User: What is the target? Its sequence is: MNAKVYSLLKLFEIITRHGQPTSEGKALQGITVSSDADGYQLEFRSNGVRISIGFHNTYLETGESKQALSQFFKKADRLLKSYEQQRVVG
The starting design, an 89-residue minibinder, is: MPEELLRVLREAMPEDVAEELAEAFYDFIKKIFKDYEDREELVEDAAMYLRIQFAKYWPALQDMPMDDRWDFAQELAETTVDEIEEELN

Model: It is a DUF3081 family protein from Oceanospirillaceae, possibly just one domain. Its site combines a helical face (Tyr6, Leu9, Lys10, Phe12, Glu13, Arg17), strand residues including Leu42 and Phe55, and loops carrying Asp36 to Tyr40 and His56. None of these binders has been made or tested, so every structure and binding effect is a prediction.

User: Each candidate mutates the parent, the best binder so far. What does D63Q do?

Model: It is predicted to impair binding. Binder Asp63, in helix 4, only grazes target Gly90, and glutamine finds no stable partner. Losing the negative charge may matter, but the contacts offer little explanation.

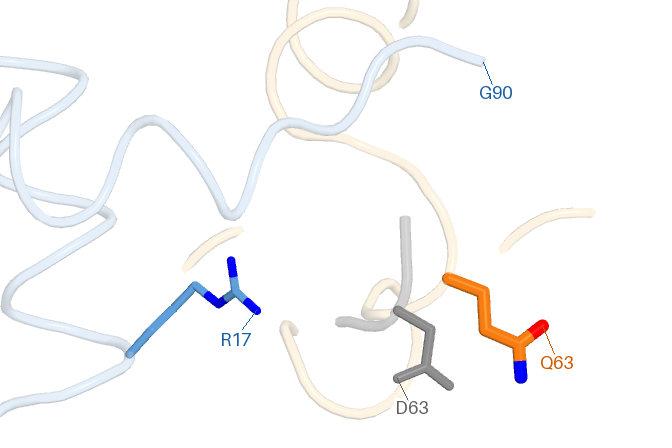
D63Q near target Arg17 and Gly90, with the old side chain gray, the new one orange and target residues blue. In every panel, a dashed line is a polar contact in that particular model; the text counts only contacts that most of the models share.

User: What about Y36Q, D45V, Y49K and M66Y together?

Model: Predicted affinity falls sharply, and no reliable pose emerges. In the parent, Tyr36 rests on target His56, Asp45 hydrogen-bonds to that residue's backbone, Tyr49 lies against target Gly39 and Phe55, and Met66 covers the target helix. Valine cannot supply that hydrogen bond and lysine brings charge to an aromatic patch, but the blame cannot be divided.

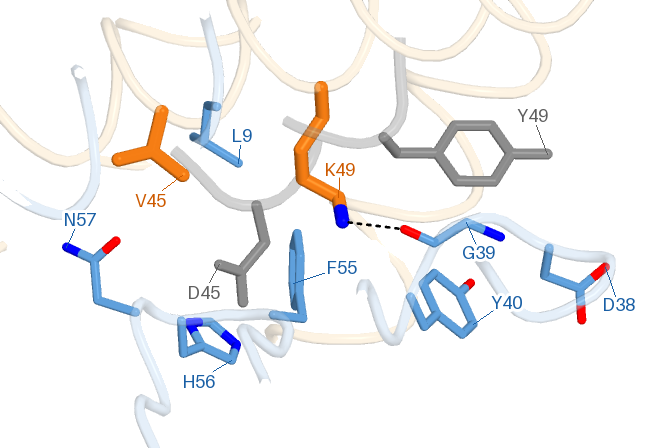
Y49K and D45V near target Gly39, Tyr40, Phe55 and His56.

User: And Y36N, E41S, D45I and M48I?

Model: This is a far poorer predicted binder, with no trustworthy placement. Binder Tyr36, Glu41 and Asp45 all engage target His56, while Met48 reaches target Leu9, Gly54 and Phe55. Replacing all the His56 partners at once plausibly loosens that edge of the interface.

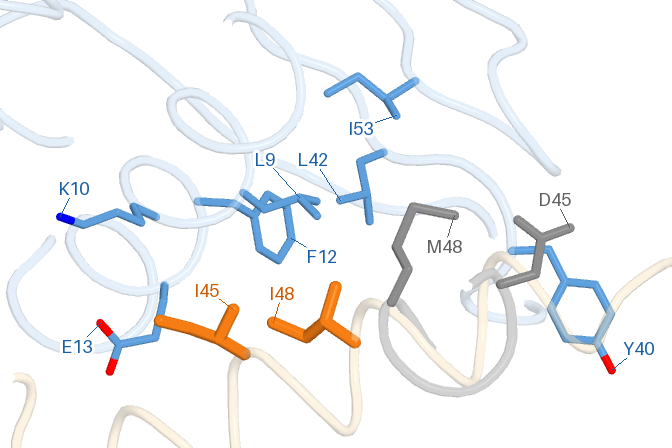
M48I and D45I with target Leu9, Phe12, Tyr40 and Leu42.

User: How do I32R, K56R, A60E and M66E fare?

Model: They are predicted to improve binding. Like the old lysine, binder Arg56 hydrogen-bonds to target Ser35, but its guanidinium also reaches the backbone of Asp36, Ala37 and Asp38, and the side chain lies against Phe12 and Gly39. In helix 5, Glu66 exchanges methionine's broader packing for a salt bridge with target Lys10, despite sitting near the like-charged Glu13. Binder Arg32 gives up isoleucine's contact with target Phe55 and brushes Tyr40, while Glu60 has no steady partner. The new polar pairings may explain the gain, though none is isolated. This candidate becomes the parent.

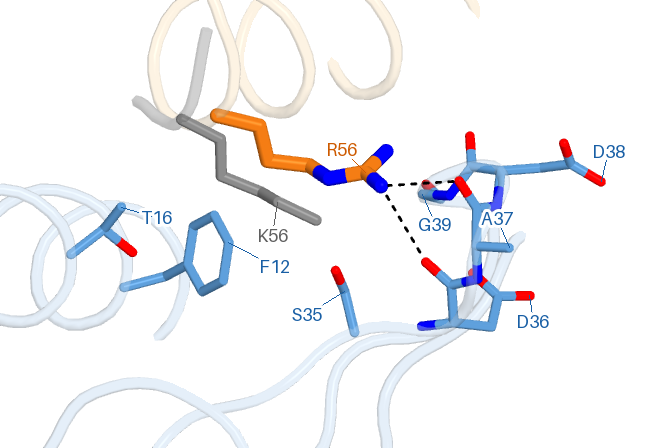
K56R beside target Phe12 and Ser35 through Gly39.

User: What happens with W70Q?

Model: Predicted affinity rises. Binder Trp70, in helix 5, covers target Tyr6, Leu9 and Lys10 and hydrogen-bonds to Glu13, whereas glutamine touches only Tyr6. Binder helix 3, however, gains contacts: Met48 with target Val5, Arg51 with Leu9, and Ala55 with Thr16. Removing the bulky ring may let that helix settle against the target, although binder Ile52 and Arg56 lose some contacts. W70Q is carried forward.

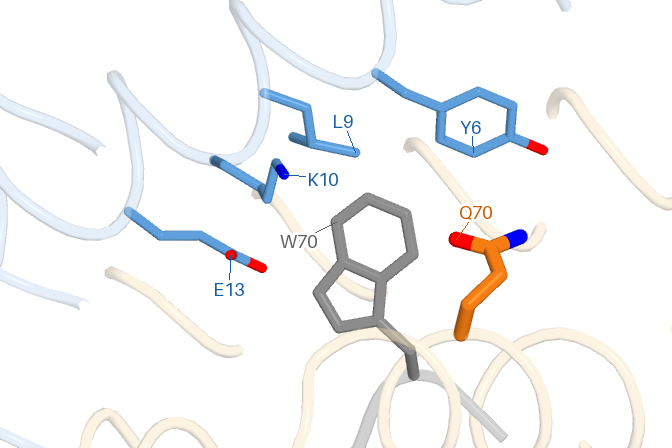
W70Q facing target Tyr6, Leu9, Lys10 and Glu13.

User: What of F28L, E41S, E44F and A55H?

Model: The set is predicted to impair binding severely, leaving the pose uncertain. The parent's Phe28 sits on target Tyr40 and Phe55, and its Glu41 and Glu44 hydrogen-bond to target Asn57 and the Met1 backbone, respectively. Its Ala55 fits against target Phe12, Glu13 and Thr16, where histidine may lack room. Any of these changes could contribute.

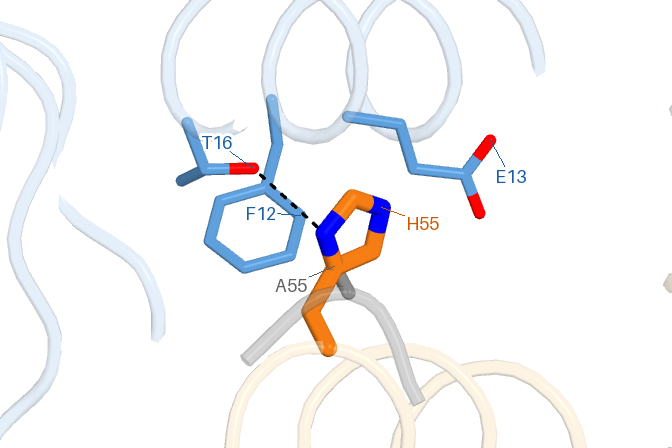
A55H against target Phe12, Glu13 and Thr16.

User: Suppose the mutations are D35V, D45E, E60L and Q70N.

Model: Predicted affinity drops steeply. Binder Glu45 preserves aspartate's contacts with target Phe55 and the His56 backbone. Binder Val35, Leu60 and Asn70 lose their predecessors' contacts with target His56, Arg17 and Tyr6, respectively, and Ile52 leaves target Phe12. Binder Arg56 gains contacts, so these shifts only partly explain so large a fall.

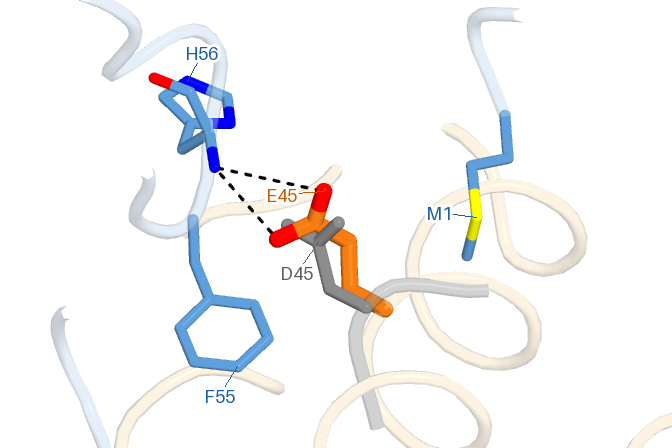
D45E near target Met1, Phe55 and His56.

User: How about F28R, D35Q, Y49Q and I52M?

Model: The candidate is inferior by the computed score. Binder Arg28 and Gln49 still meet target Tyr40 and Phe55, and Gln49 adds a hydrogen bond to the Tyr40 backbone. Binder Met52 keeps isoleucine's partners, target Phe12 and Leu42, while Gln35 drifts from target His56. With most contacts surviving, a possible cause is that flexible polar chains cover the target's rings less well than aromatic ones.

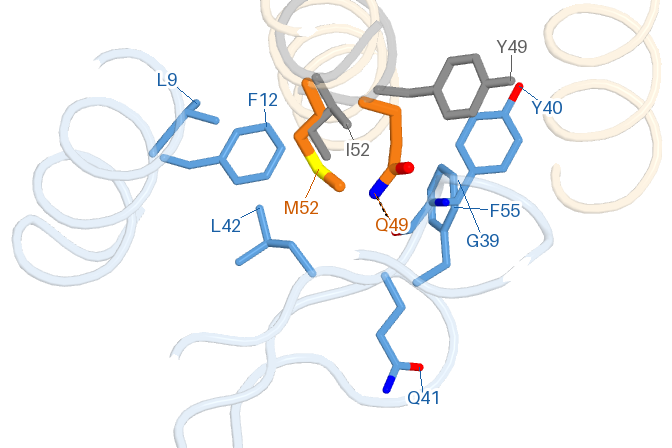
I52M and Y49Q among target Phe12, Tyr40, Leu42 and Phe55.

User: What comes of M48Q, Y49F, E60A and Q62G?

Model: They make a poorer predicted binder. Binder Gln48 retains target Leu9 and Phe55 but loses methionine's reach to Met1 and Val5. Phe49 keeps tyrosine's packing, and Ala60 drops a faint contact with target Arg17. Binder Gly62 abandons target Glu13 and Arg17, its backbone bonding to Arg87 instead. Thinner coverage of the target helix is a reasonable suspect.

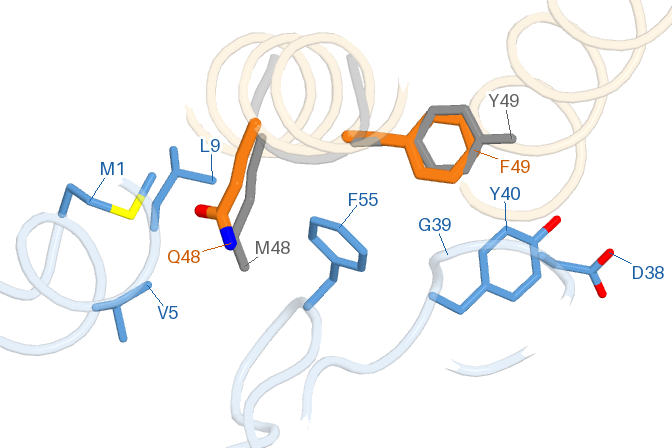
M48Q and Y49F near target Met1, Val5, Leu9, Tyr40 and Phe55.

User: And F28L, Y36N, D45N and R69A?

Model: Predicted affinity falls a long way, without a dependable pose. The binder loses the rings that meet target Tyr40, Phe55 and His56, the charge on Asp45, and the salt bridge from Arg69 to target Glu13. Both ends of the interface change, so no single cause stands out.

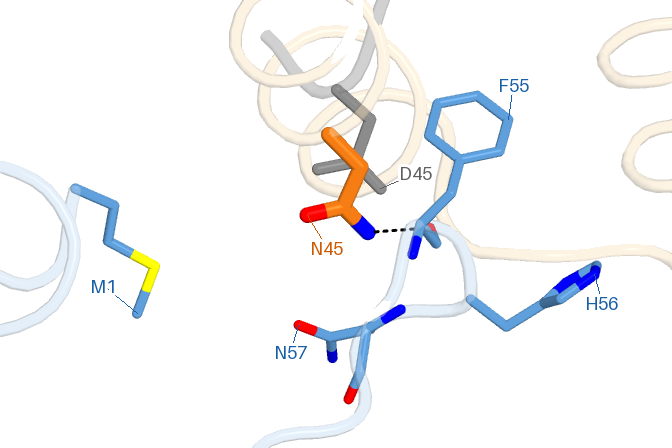
D45N beside target Phe55, His56 and Asn57.

User: What do Y36H, R56K, Q62G and Q70W do?

Model: They are predicted to impair binding greatly, and the binder shifts position. Its His36 loses target His56, and its Gly62 loses target Glu13 and Arg17. Binder Lys56 bonds to target Ser35 and lies against Phe12 and Leu42, where arginine only skims the site. Trp70 spreads over target Met1, Tyr6 and Leu9. Tryptophan's return may contribute, given the gain on removing it, but it is not isolated here.

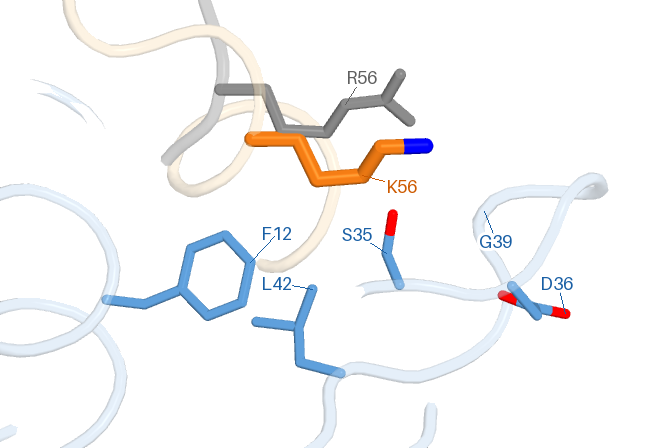
R56K near target Phe12, Ser35 and Leu42, with the old binder overlaid on the new pose.

User: Where do Y49H, Q53L, Q62V and Q74M lead?

Model: To a poorer predicted binder. Binder His49 stays on target Tyr40 and Phe55 and adds hydrogen bonds to the backbone of Asp38 and Gly39. Leu53, like glutamine, only grazes that target loop, Val62 stays on target Glu13 and Arg17, and Met74 remains out of contact. Binder Met48 loses target Val5, but the contacts do not clearly explain the decline.

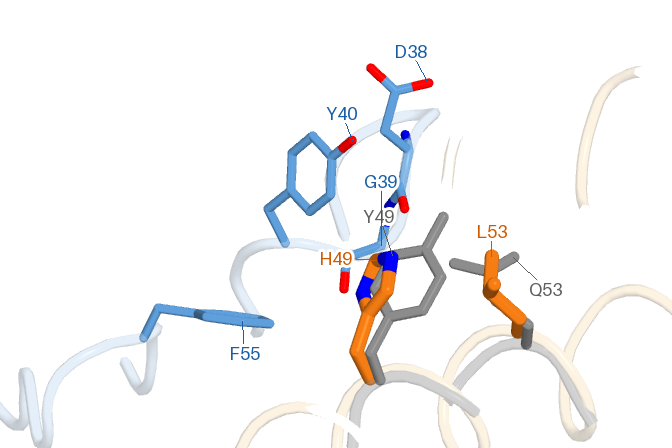
Y49H and Q53L beside target Asp38, Gly39, Tyr40 and Phe55.

User: What does Q62V do alone?

Model: Predicted affinity is essentially unchanged. In binder helix 4, valine keeps glutamine's packing on target Glu13 and Arg17 but cannot hydrogen-bond to the Glu13 backbone. That bond therefore seems dispensable. The parent keeps Gln62.

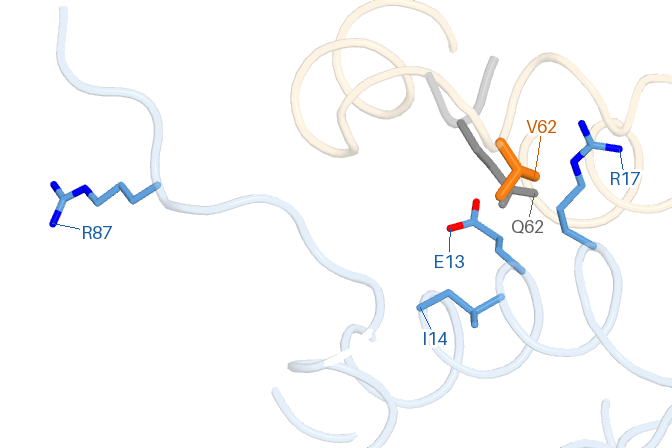
Q62V near target Glu13, Ile14 and Arg17.

User: And Q62V with D27N, E75D and T80L?

Model: This candidate is superior by the computed score. Binder Val62 again rests on target Glu13 and Arg17, Asn27 now brushes target Tyr40, and positions 75 and 80 in helix 5 make no steady contact before or after. Binder Tyr49 gains target Gly39, and Ile52 gains Phe55. Since Q62V alone is neutral, the benefit presumably involves the other mutations, perhaps by subtly adjusting the binder's fit. All four pass into the new parent.

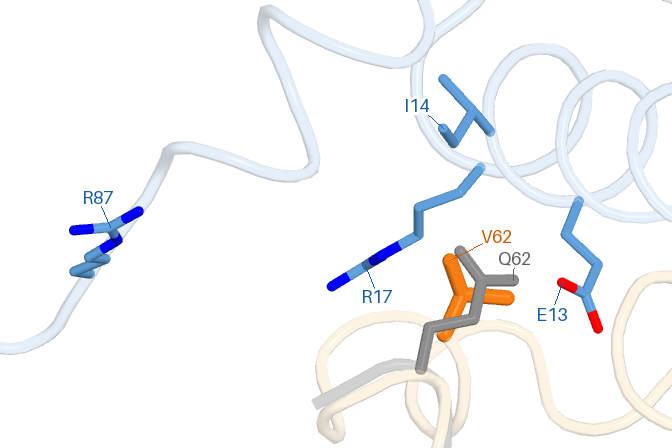
Q62V alongside target Glu13, Arg17 and Arg87.

User: What about R32I, M48Q, V62G and E66R?

Model: Predicted affinity plunges, and no credible pose is found. The parent's Arg32 lies on target Tyr40, its Val62 on Glu13 and Arg17, and its Met48 across Met1, Val5, Leu9, Ile53 and Phe55. Glutamine brings polarity into that hydrophobic patch, while Arg66 replaces a glutamate beside target Tyr6 and Lys10, inviting repulsion from the lysine. These are plausible causes, though inseparable.

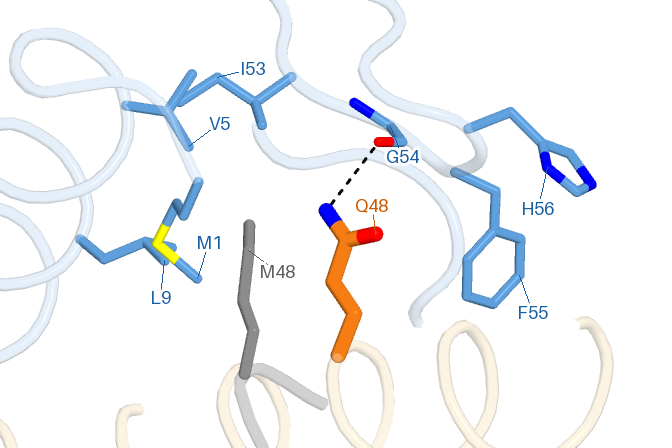
M48Q among target Met1, Val5, Leu9, Ile53 and Phe55.

User: How do N27H, I52R, E60T and R69K turn out?

Model: They give a much poorer predicted binder whose placement is unresolved. Binder Ile52 nestles among target Phe12, Leu42 and Phe55, where a long, charged arginine would probably be costly. Lys69 could in principle keep the salt bridge to target Glu13, and binder positions 27 and 60 are peripheral. I52R is thus the likeliest cause, though unproven.

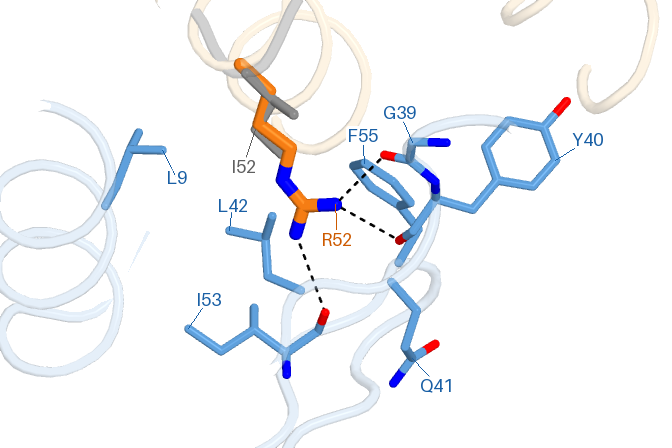
I52R near target Leu9, Tyr40, Leu42 and Phe55.

User: What does Y49H do by itself?

Model: It is predicted to impair binding heavily. Binder Tyr49, in helix 3, hydrogen-bonds to the backbone of target Asp38 and covers Gly39, Tyr40 and Phe55. Histidine keeps only Tyr40 and Phe55, and binder Ile52 also loses target Phe55, although Gln53 and Arg56 gain bonds to the target loop. The earlier His49 candidate also declines despite making backbone bonds, so tyrosine's larger, more hydrophobic ring may matter more than hydrogen bonding alone.

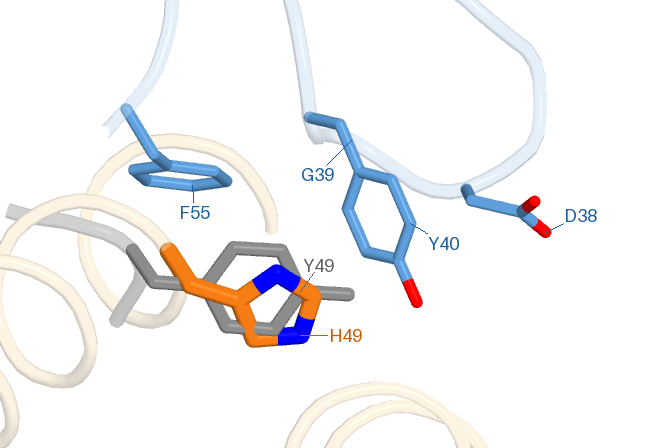
Y49H against target Asp38, Gly39, Tyr40 and Phe55.

User: Which design is best overall?

Model: The one carrying D27N, I32R, K56R, A60E, Q62V, M66E, W70Q, E75D and T80L. It is a far better predicted binder than the start, with a confidently modelled interface.

Its sequence is: MPEELLRVLREAMPEDVAEELAEAFYNFIKKRFKDYEDREELVEDAAMYLRIQFARYWPELVDMPEDDRQDFAQDLAETLVDEIEEELN

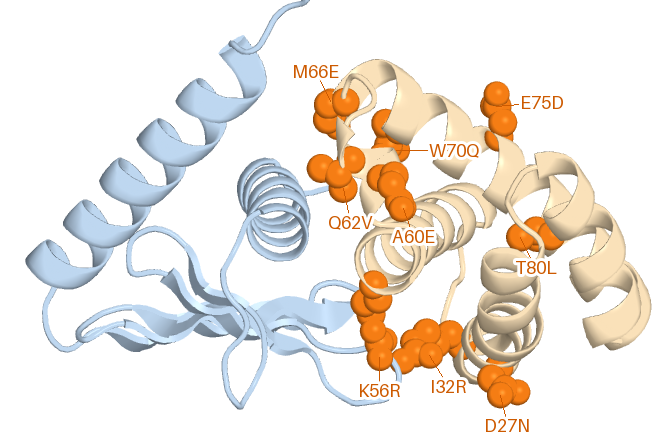
The final complex, with the target pale blue, the binder pale orange and side chains that differ from the start as orange spheres.

User: So what does this target want from a binder?

Model: The predictions favor a hydrophobic center built on binder helix 3: Met48 over target Val5, Leu9 and Phe55, Ile52 among Phe12, Leu42 and Phe55, and a small Ala55 against the target helix. Aromatic Tyr49 and Phe28 cover target Tyr40 and Phe55, and Tyr36 meets His56.

Around the rim they favor matched polar groups: binder Asp45 and Arg56 for the target's loop backbone, Arg51 and Arg69 for target Glu13, Asp63 for Arg17, and Glu66 beside Tyr6 and Lys10. Position 62 accepts glutamine or valine.

Single mutations argue against histidine at binder position 49, glutamine at 63 and tryptophan at 70. Less certainly, since the evidence comes from combinations, the predictions disfavor polar or charged residues at 48 and 52, bulk at 55, glycine at 62, and stripping away the partners of target His56.